# Shaping a minibinder against RNA polymerase subunit omega

Our target was omega, a small subunit of bacterial DNA-directed RNA polymerase, here from the Terrabacteria group.

Its sequence, which may cover only one domain: MIDPSIDYLAEKVGSKYGLVIMAAKRARQLVDHAPALVESKSNKPVSIAMEEIAQGLVTAEPKSNTKK

Our starting minibinder, 94 residues long: SQEAAEDLLDESMEFIDDNADEMGRVKSPEIKADVAQILVNLLKLVAEPDPHILEDIAKTRTLIKQLRKKVKSKVGHELVGHMMKLINQIEADQ

Modelled complex:
Amino acid sequence: MIDPSIDYLAEKVGSKYGLVIMAAKRARQLVDHAPALVESKSNKPVSIAMEEIAQGLVTAEPKSNTKK
Amino acid sequence: SQEAAEDLLDESMEFIDDNADEMGRVKSPEIKADVAQILVNLLKLVAEPDPHILEDIAKTRTLIKQLRKKVKSKVGHELVGHMMKLINQIEADQ
């Protein structure tokens, strides 16, 4: 959580706006019962989403590139 | 409580996802940048330890009030409402 910081994540994603949209979309997926990709101490969707983004595990889109 | 602030953050993010297309059509780079900065600040206030939290709350509230003066759309006003509810809850938890 402390490393990497959210400012660092925004730079990695390429924009602060992009980070927010990515987190919002992933949090929605977690609310809709998508499995979490990390073991988080928090059960809150946004916190889990941010940890996933920090580990490089998230695409912003749950679209068909992996859907079978 | 921290849980209440996290719930409000989740609600704000659901609102953003529901309205992402309309928000993406906003032509003002200034408003988009302001929105992005405020939301990053709010994420940090909820998710990260902050030894300067009272100062950062005050700065973020000022940014939200400034954004409120700039937005014209109903979606913009509703987003500001979510931002204000969240920052108020974060401050109350201190």
């Amino acid at each position: 959580m402390i490393d990497p910081s959210i400012d660092y994540l925004a730079e990695k994603v390429g924009s602060k706006y992009g980070l927010v949209i990515m987190a919002a979309k992933r949090a929605r997926q977690l609310v809709d019962h998508a499995p979490a990709l990390v073991e988080s101490k928090s059960n809150k969707p946004v916190s889990i989403a941010m940890e996933e983004i920090a580990q490089g595990l998230v695409t912003a889109e749950p679209k068909s590139n992996t859907k079978k | 409580s921290q849980e209440a602030a996290e719930d409000l953050l989740d609600e704000s993010m659901e609102f953003i996802d529901d309205n992402a297309d309309e928000m993406g059509r906003v032509k003002s780079p200034e408003i988009k940048a302001d929105v992005a900065q405020i939301l990053v600040n709010l994420l940090k206030l909820v998710a990260e330890p902050d030894p300067h939290i009272l100062e950062d709350i005050a700065k973020t509230r000022t940014l939200i009030k400034q954004l409120r003066k700039k937005v014209k759309s109903k979606v913009g006003h509703e987003l500001v409402g979510h931002m204000m509810k969240l920052i108020n809850q974060i401050e109350a938890d201190q």

The site was mostly helical. Target V20, A23, A24 and V46 offered a nonpolar surface, accompanied by the ring of Y17 and the positive charges of K16, K25, R28 and K44. Near its N terminus, the target presented I2, I6 and the acidic D7. The binder faced this site with its first two helices.

All the structures and binding outcomes here came from computation, and none was measured. In each trial, a script made one mutation in the best design so far, which I'll call the parent.

## Helix 2 and its neighbor

Trial 1 evaluated A47M, in helix 2, where the alanine only grazed target I6. This binder was predicted to bind about as strongly as the parent, which stayed in place. The methionine lay against target A27, R28 and V46, but with the binder docked differently, so these contacts were not simply added to the old interface.

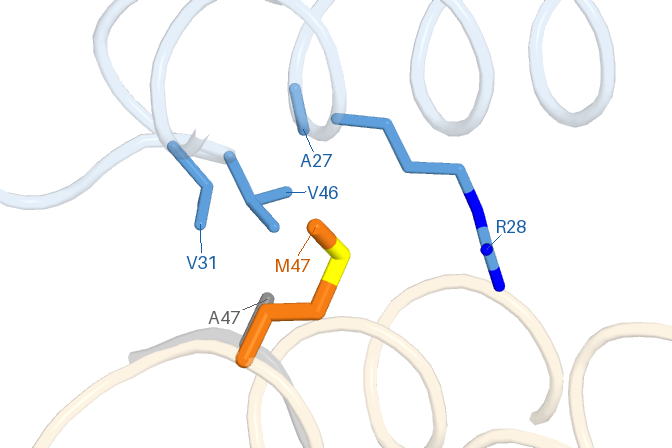
A47M near target A27, R28, V31 and V46, with the old binder laid onto the new pose, the old side chain gray, the new one orange and target residues blue. Only one of the repeated predictions is pictured each time, with dashes for its possible hydrogen bonds; a bond that most other predictions lack is treated as absent in the text.

Trial 2 made L39K, replacing a helix 2 leucine that rested on target V20. Here's my read on the prediction: probably a large loss in affinity. No reliable pose emerged. I would infer that a charged amine was a poor partner for valine, since burying a charge means stripping away its water.

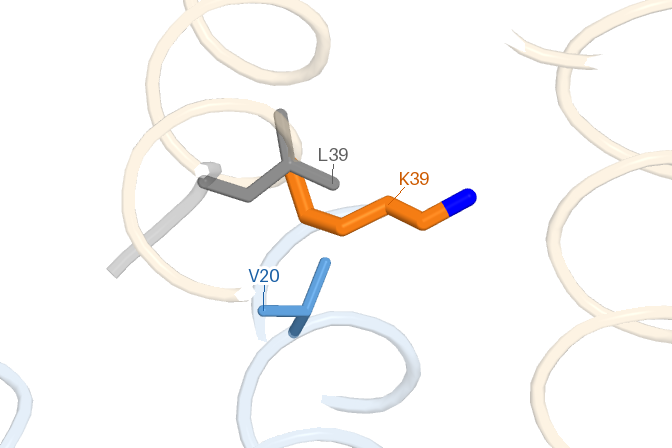
L39K beside target V20.

Trial 3 took us to helix 1 with D10V, at an aspartate that touched target P45. Applied to the parent, the mutation was roughly binding-neutral in the model, and it was not kept. The valine only brushed target A27 and V46, perhaps burying too little surface to matter.

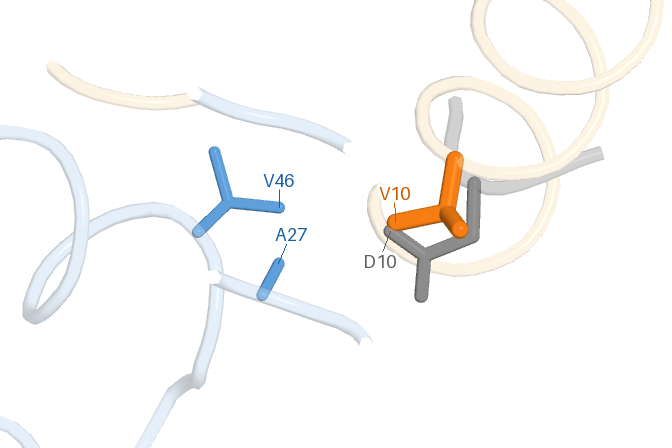
D10V with target A27 and V46, the old binder laid onto the new pose.

Trial 4 was K44L, back in helix 2. The binder's lysine lay against target I6 and D7 and formed a salt bridge with D7. The thing to note on K44L: predicted binding went down sharply. The variant could not be placed with confidence. Leucine can offer hydrocarbon but cannot pair with an aspartate, so the missing charge was the likely cause.

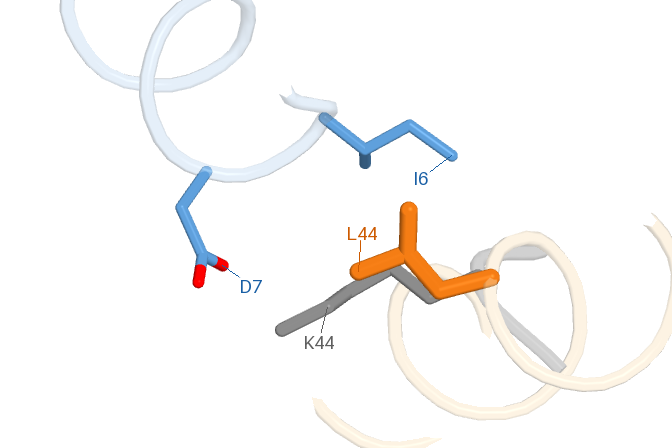
K44L with target I6 and D7, the variant laid onto the earlier design's pose.

## The acidic residues of helix 1

Trial 5 made D17I. The binder's aspartate sat against target A24, K25 and R28, forming salt bridges with K25 and R28. Modelled engagement of the target persisted essentially unchanged, and the parent stayed. Isoleucine touched the same residues without the bridges, while binder E14 lost its packing against target R28. Perhaps nonpolar contact compensated, or the bridges were worth little to begin with.

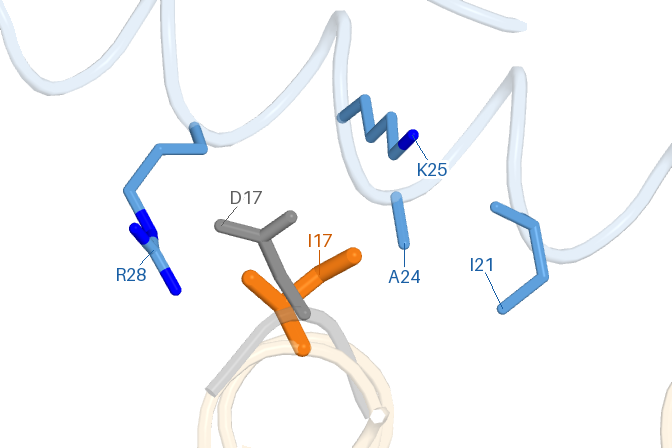
D17I among target I21, A24, K25 and R28.

Trial 6 evaluated D10E, lengthening the acid that met target P45. This binder was computed to bind about as well as the parent and was set aside. The glutamate found no lasting partner. Elsewhere, binder I16 reached target I21, and binder K32 and V35 reached target Y17, yet those additions brought no clear benefit.

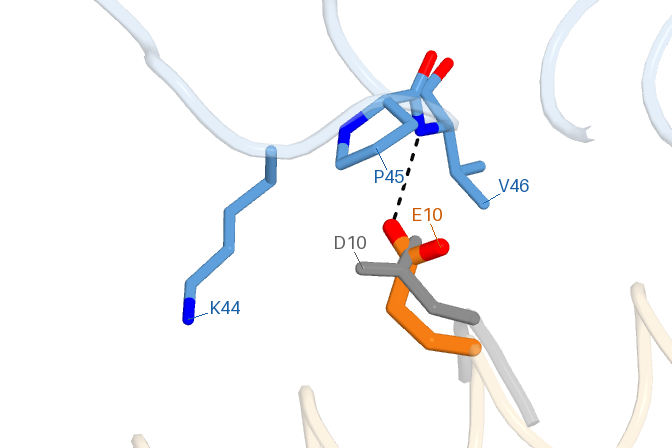
D10E with target K44, P45 and V46.

Trial 7, E6Q, removed the charge from a binder glutamate that leaned on the target's K44. My read on this prediction: probably no real difference, so the parent remained. Glutamine kept that contact, suggesting the charge was dispensable. Target Y17 gained a backbone hydrogen bond involving binder M23 and packing from binder K32 and V35. Meanwhile, binder D17 lost its bridge to target K25, and binder E48 its packing on target I6.

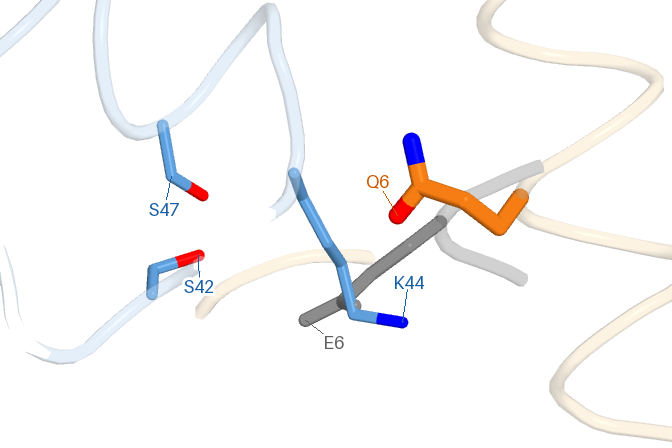
E6Q with target S42, K44 and S47.

Trial 8, E3K, reversed the charge of a glutamate that scarcely reached target K44. Applied to the parent, it was predicted to be about neutral and was not carried forward. The lysine had no stable target contact, which may explain the tolerance. Binder I16 gained contact with target I21, and binder M23 with target Y17, while binder E48 let go of target I6.

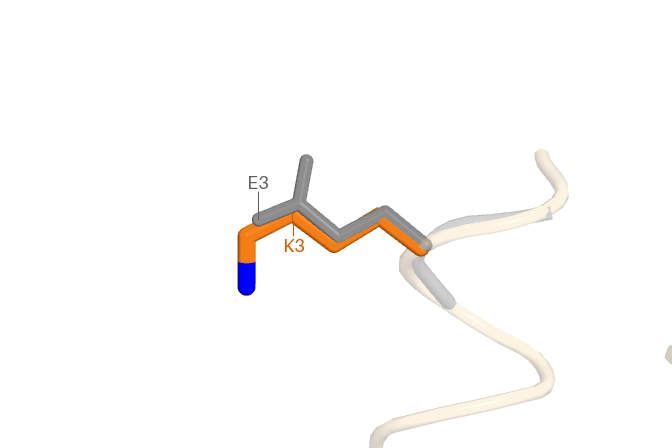
E3K, with the old binder laid onto the new pose and no target residue near enough to draw.

## Around target K16 and Y17

Trial 9 was A36Y, at a helix 2 alanine tucked against target K16 and Y17. A note on this mutation: computed binding went down. There was no trustworthy pose to inspect, but a tyrosine ring plausibly needed more room than this close approach allowed.

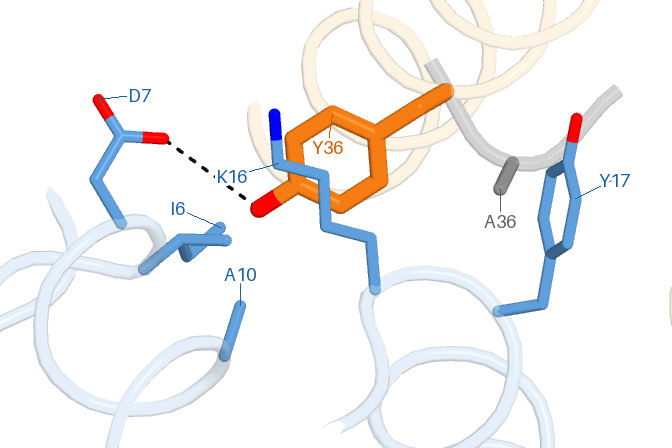
A36Y with target I6, D7, A10, K16 and Y17.

Trial 10 made M23S, at a helix 1 methionine in only glancing contact with target Y17. Predicted engagement of the target waned steeply, and the docking became uncertain. So light a contact does not explain so large an effect. The methionine may have supported the binder's own packing in a way that a small, polar serine could not.

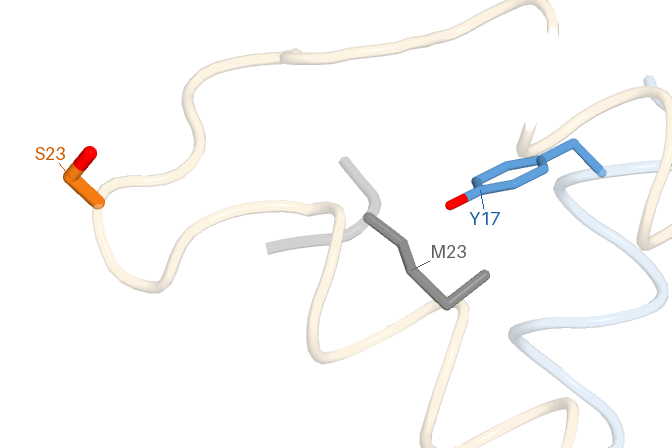
M23S beside target Y17, the variant laid onto the earlier design's pose.

Trial 11 evaluated A36G, removing the methyl group that met target K16 and Y17. This binder was predicted to bind more strongly than the parent, and it became the new parent. Glycine itself hardly touched those residues, but binder M23, K32 and V35 now settled against target Y17. Losing the methyl may have let the surfaces fit more closely. Similar contacts had appeared in neutral trials, though, so they were probably not the whole explanation.

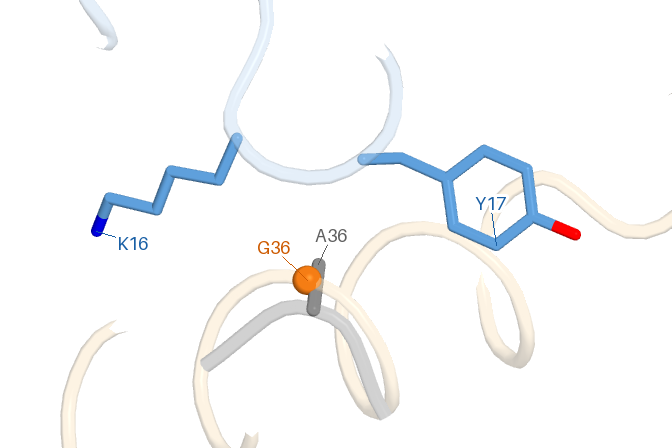
A36G beside target K16 and Y17.

Trial 12, G36Q, replaced that glycine, which skimmed target K16 and Y17. Here's my read on the computed result: probably a large loss in affinity, so glycine stayed. No convincing pose was found. With glycine ahead of alanine, and tyrosine and glutamine both behind their parents, the simplest inference was a shortage of space.

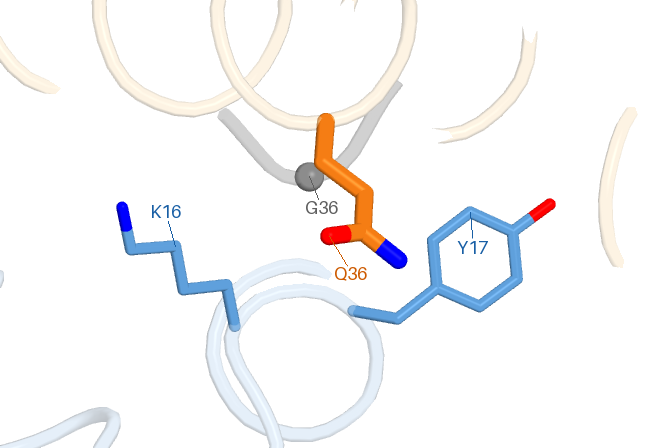
G36Q beside target K16 and Y17.

## The end of helix 2 and the middle of helix 1

Trial 13 was A47F. In this parent, the binder's alanine rested on target I2. Applied here, the mutation disfavored binding in the model and was dropped. Phenylalanine lay against target A27, R28, V31 and V46 in a different pose, touching much the same patch as the methionine in trial 1. The rigid ring may have fitted poorly in the parent's arrangement.

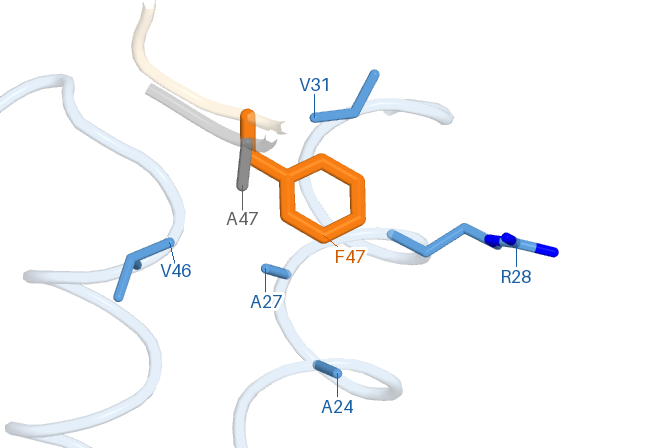
A47F with target A24, A27, R28, V31 and V46, the old binder laid onto the new pose.

Trial 14 made M13L, at a helix 1 methionine that spread across target V20, A23, A24 and V46. The note on M13L: predicted binding went down. Leucine retained only target A24 and V46. Binder E14 also lost a backbone hydrogen bond with target R28, and binder D17 its packing on target A24. Both side chains are hydrophobic, so shape probably mattered, with branched leucine unable to follow the surface as flexible methionine had.

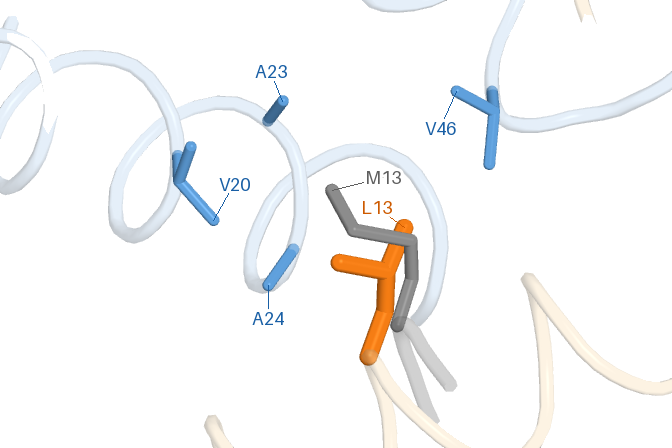
M13L among target V20, A23, A24 and V46.

Trial 15 was D17A. In this parent, the aspartate touched target A24, K25 and R28, with a salt bridge to R28. Modelled engagement of the target intensified greatly, and the variant became the parent, now carrying A36G and D17A. Alanine nestled against target A24 and R28. It favors helices and may have spared the cost of partly burying a charge. Isoleucine had also removed that charge with no predicted gain, so small size or helix preference may have counted, although the two trials had different parents.

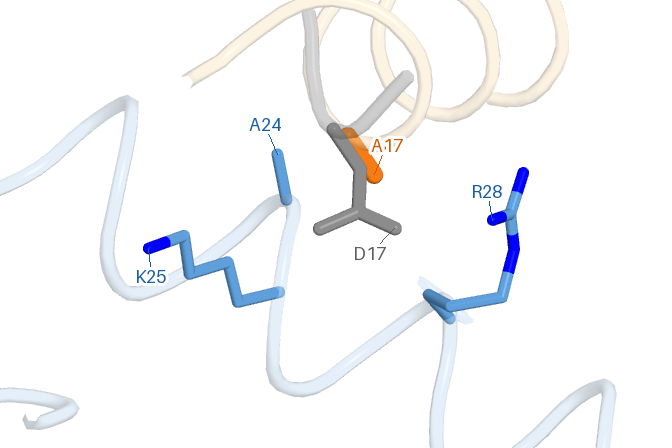
D17A with target A24, K25 and R28.

Trial 16 evaluated A47M on this parent, whose alanine only brushed target I6. This binder was predicted to bind more strongly than the parent, and the mutation was kept. Methionine now reached target I2, I6, S47 and M50, a largely nonpolar cluster suited to a long, flexible side chain. The same mutation had been neutral in trial 1, with a shifted pose. Perhaps A36G, D17A or both had steadied the binder enough for methionine to use this patch.

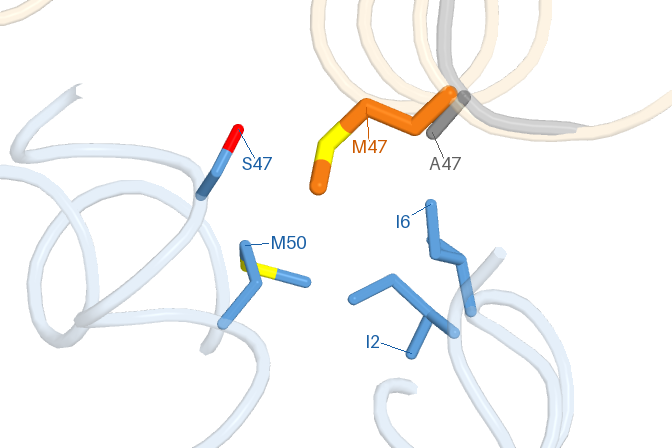
A47M among target I2, I6, S47 and M50.

## The interface as a whole

The best design combined A36G, D17A and A47M. It was predicted to bind far better than the start, and its interface was modelled with confidence.

Its sequence: SQEAAEDLLDESMEFIADNADEMGRVKSPEIKADVGQILVNLLKLVMEPDPHILEDIAKTRTLIKQLRKKVKSKVGHELVGHMMKLINQIEADQ

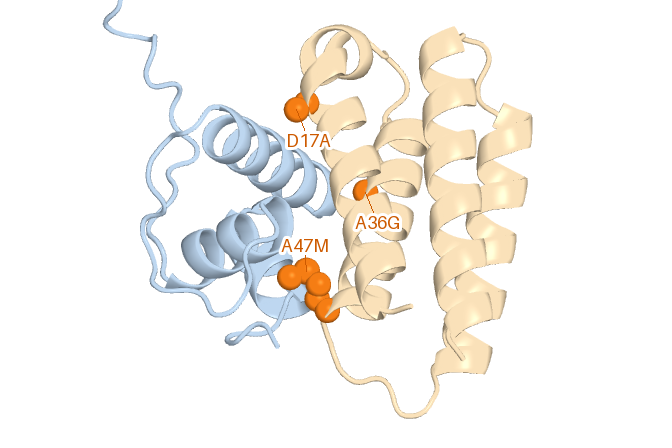
The whole final complex, with the target pale blue, the binder pale orange and the side chains that differ from the start as orange spheres.

So what did this target want from a binder? The predictions favored hydrophobic side chains of the appropriate shape: binder M13 across target V20, A23, A24 and V46, and binder L39 on target V20. They favored M47 against target I2, I6 and M50 once the other two mutations were present. They also favored keeping binder M23 near target Y17, and the positive charge of binder K44 opposite target D7.

At close approaches, the predictions favored small residues: glycine at binder position 36, facing target K16 and Y17, and alanine at 17, facing target A24 and R28. In the final model, binder E14 and D18 supplied the salt bridges to that arginine, though neither was varied. Binder positions 3, 6 and 10 tolerated the mutations tried without benefiting.

The changes to avoid in the binder, according to these predictions, were bulk at 36, a lysine at 39, a leucine in place of the charge at 44, a serine at 23, a branched leucine at 13 and a rigid phenylalanine at 47.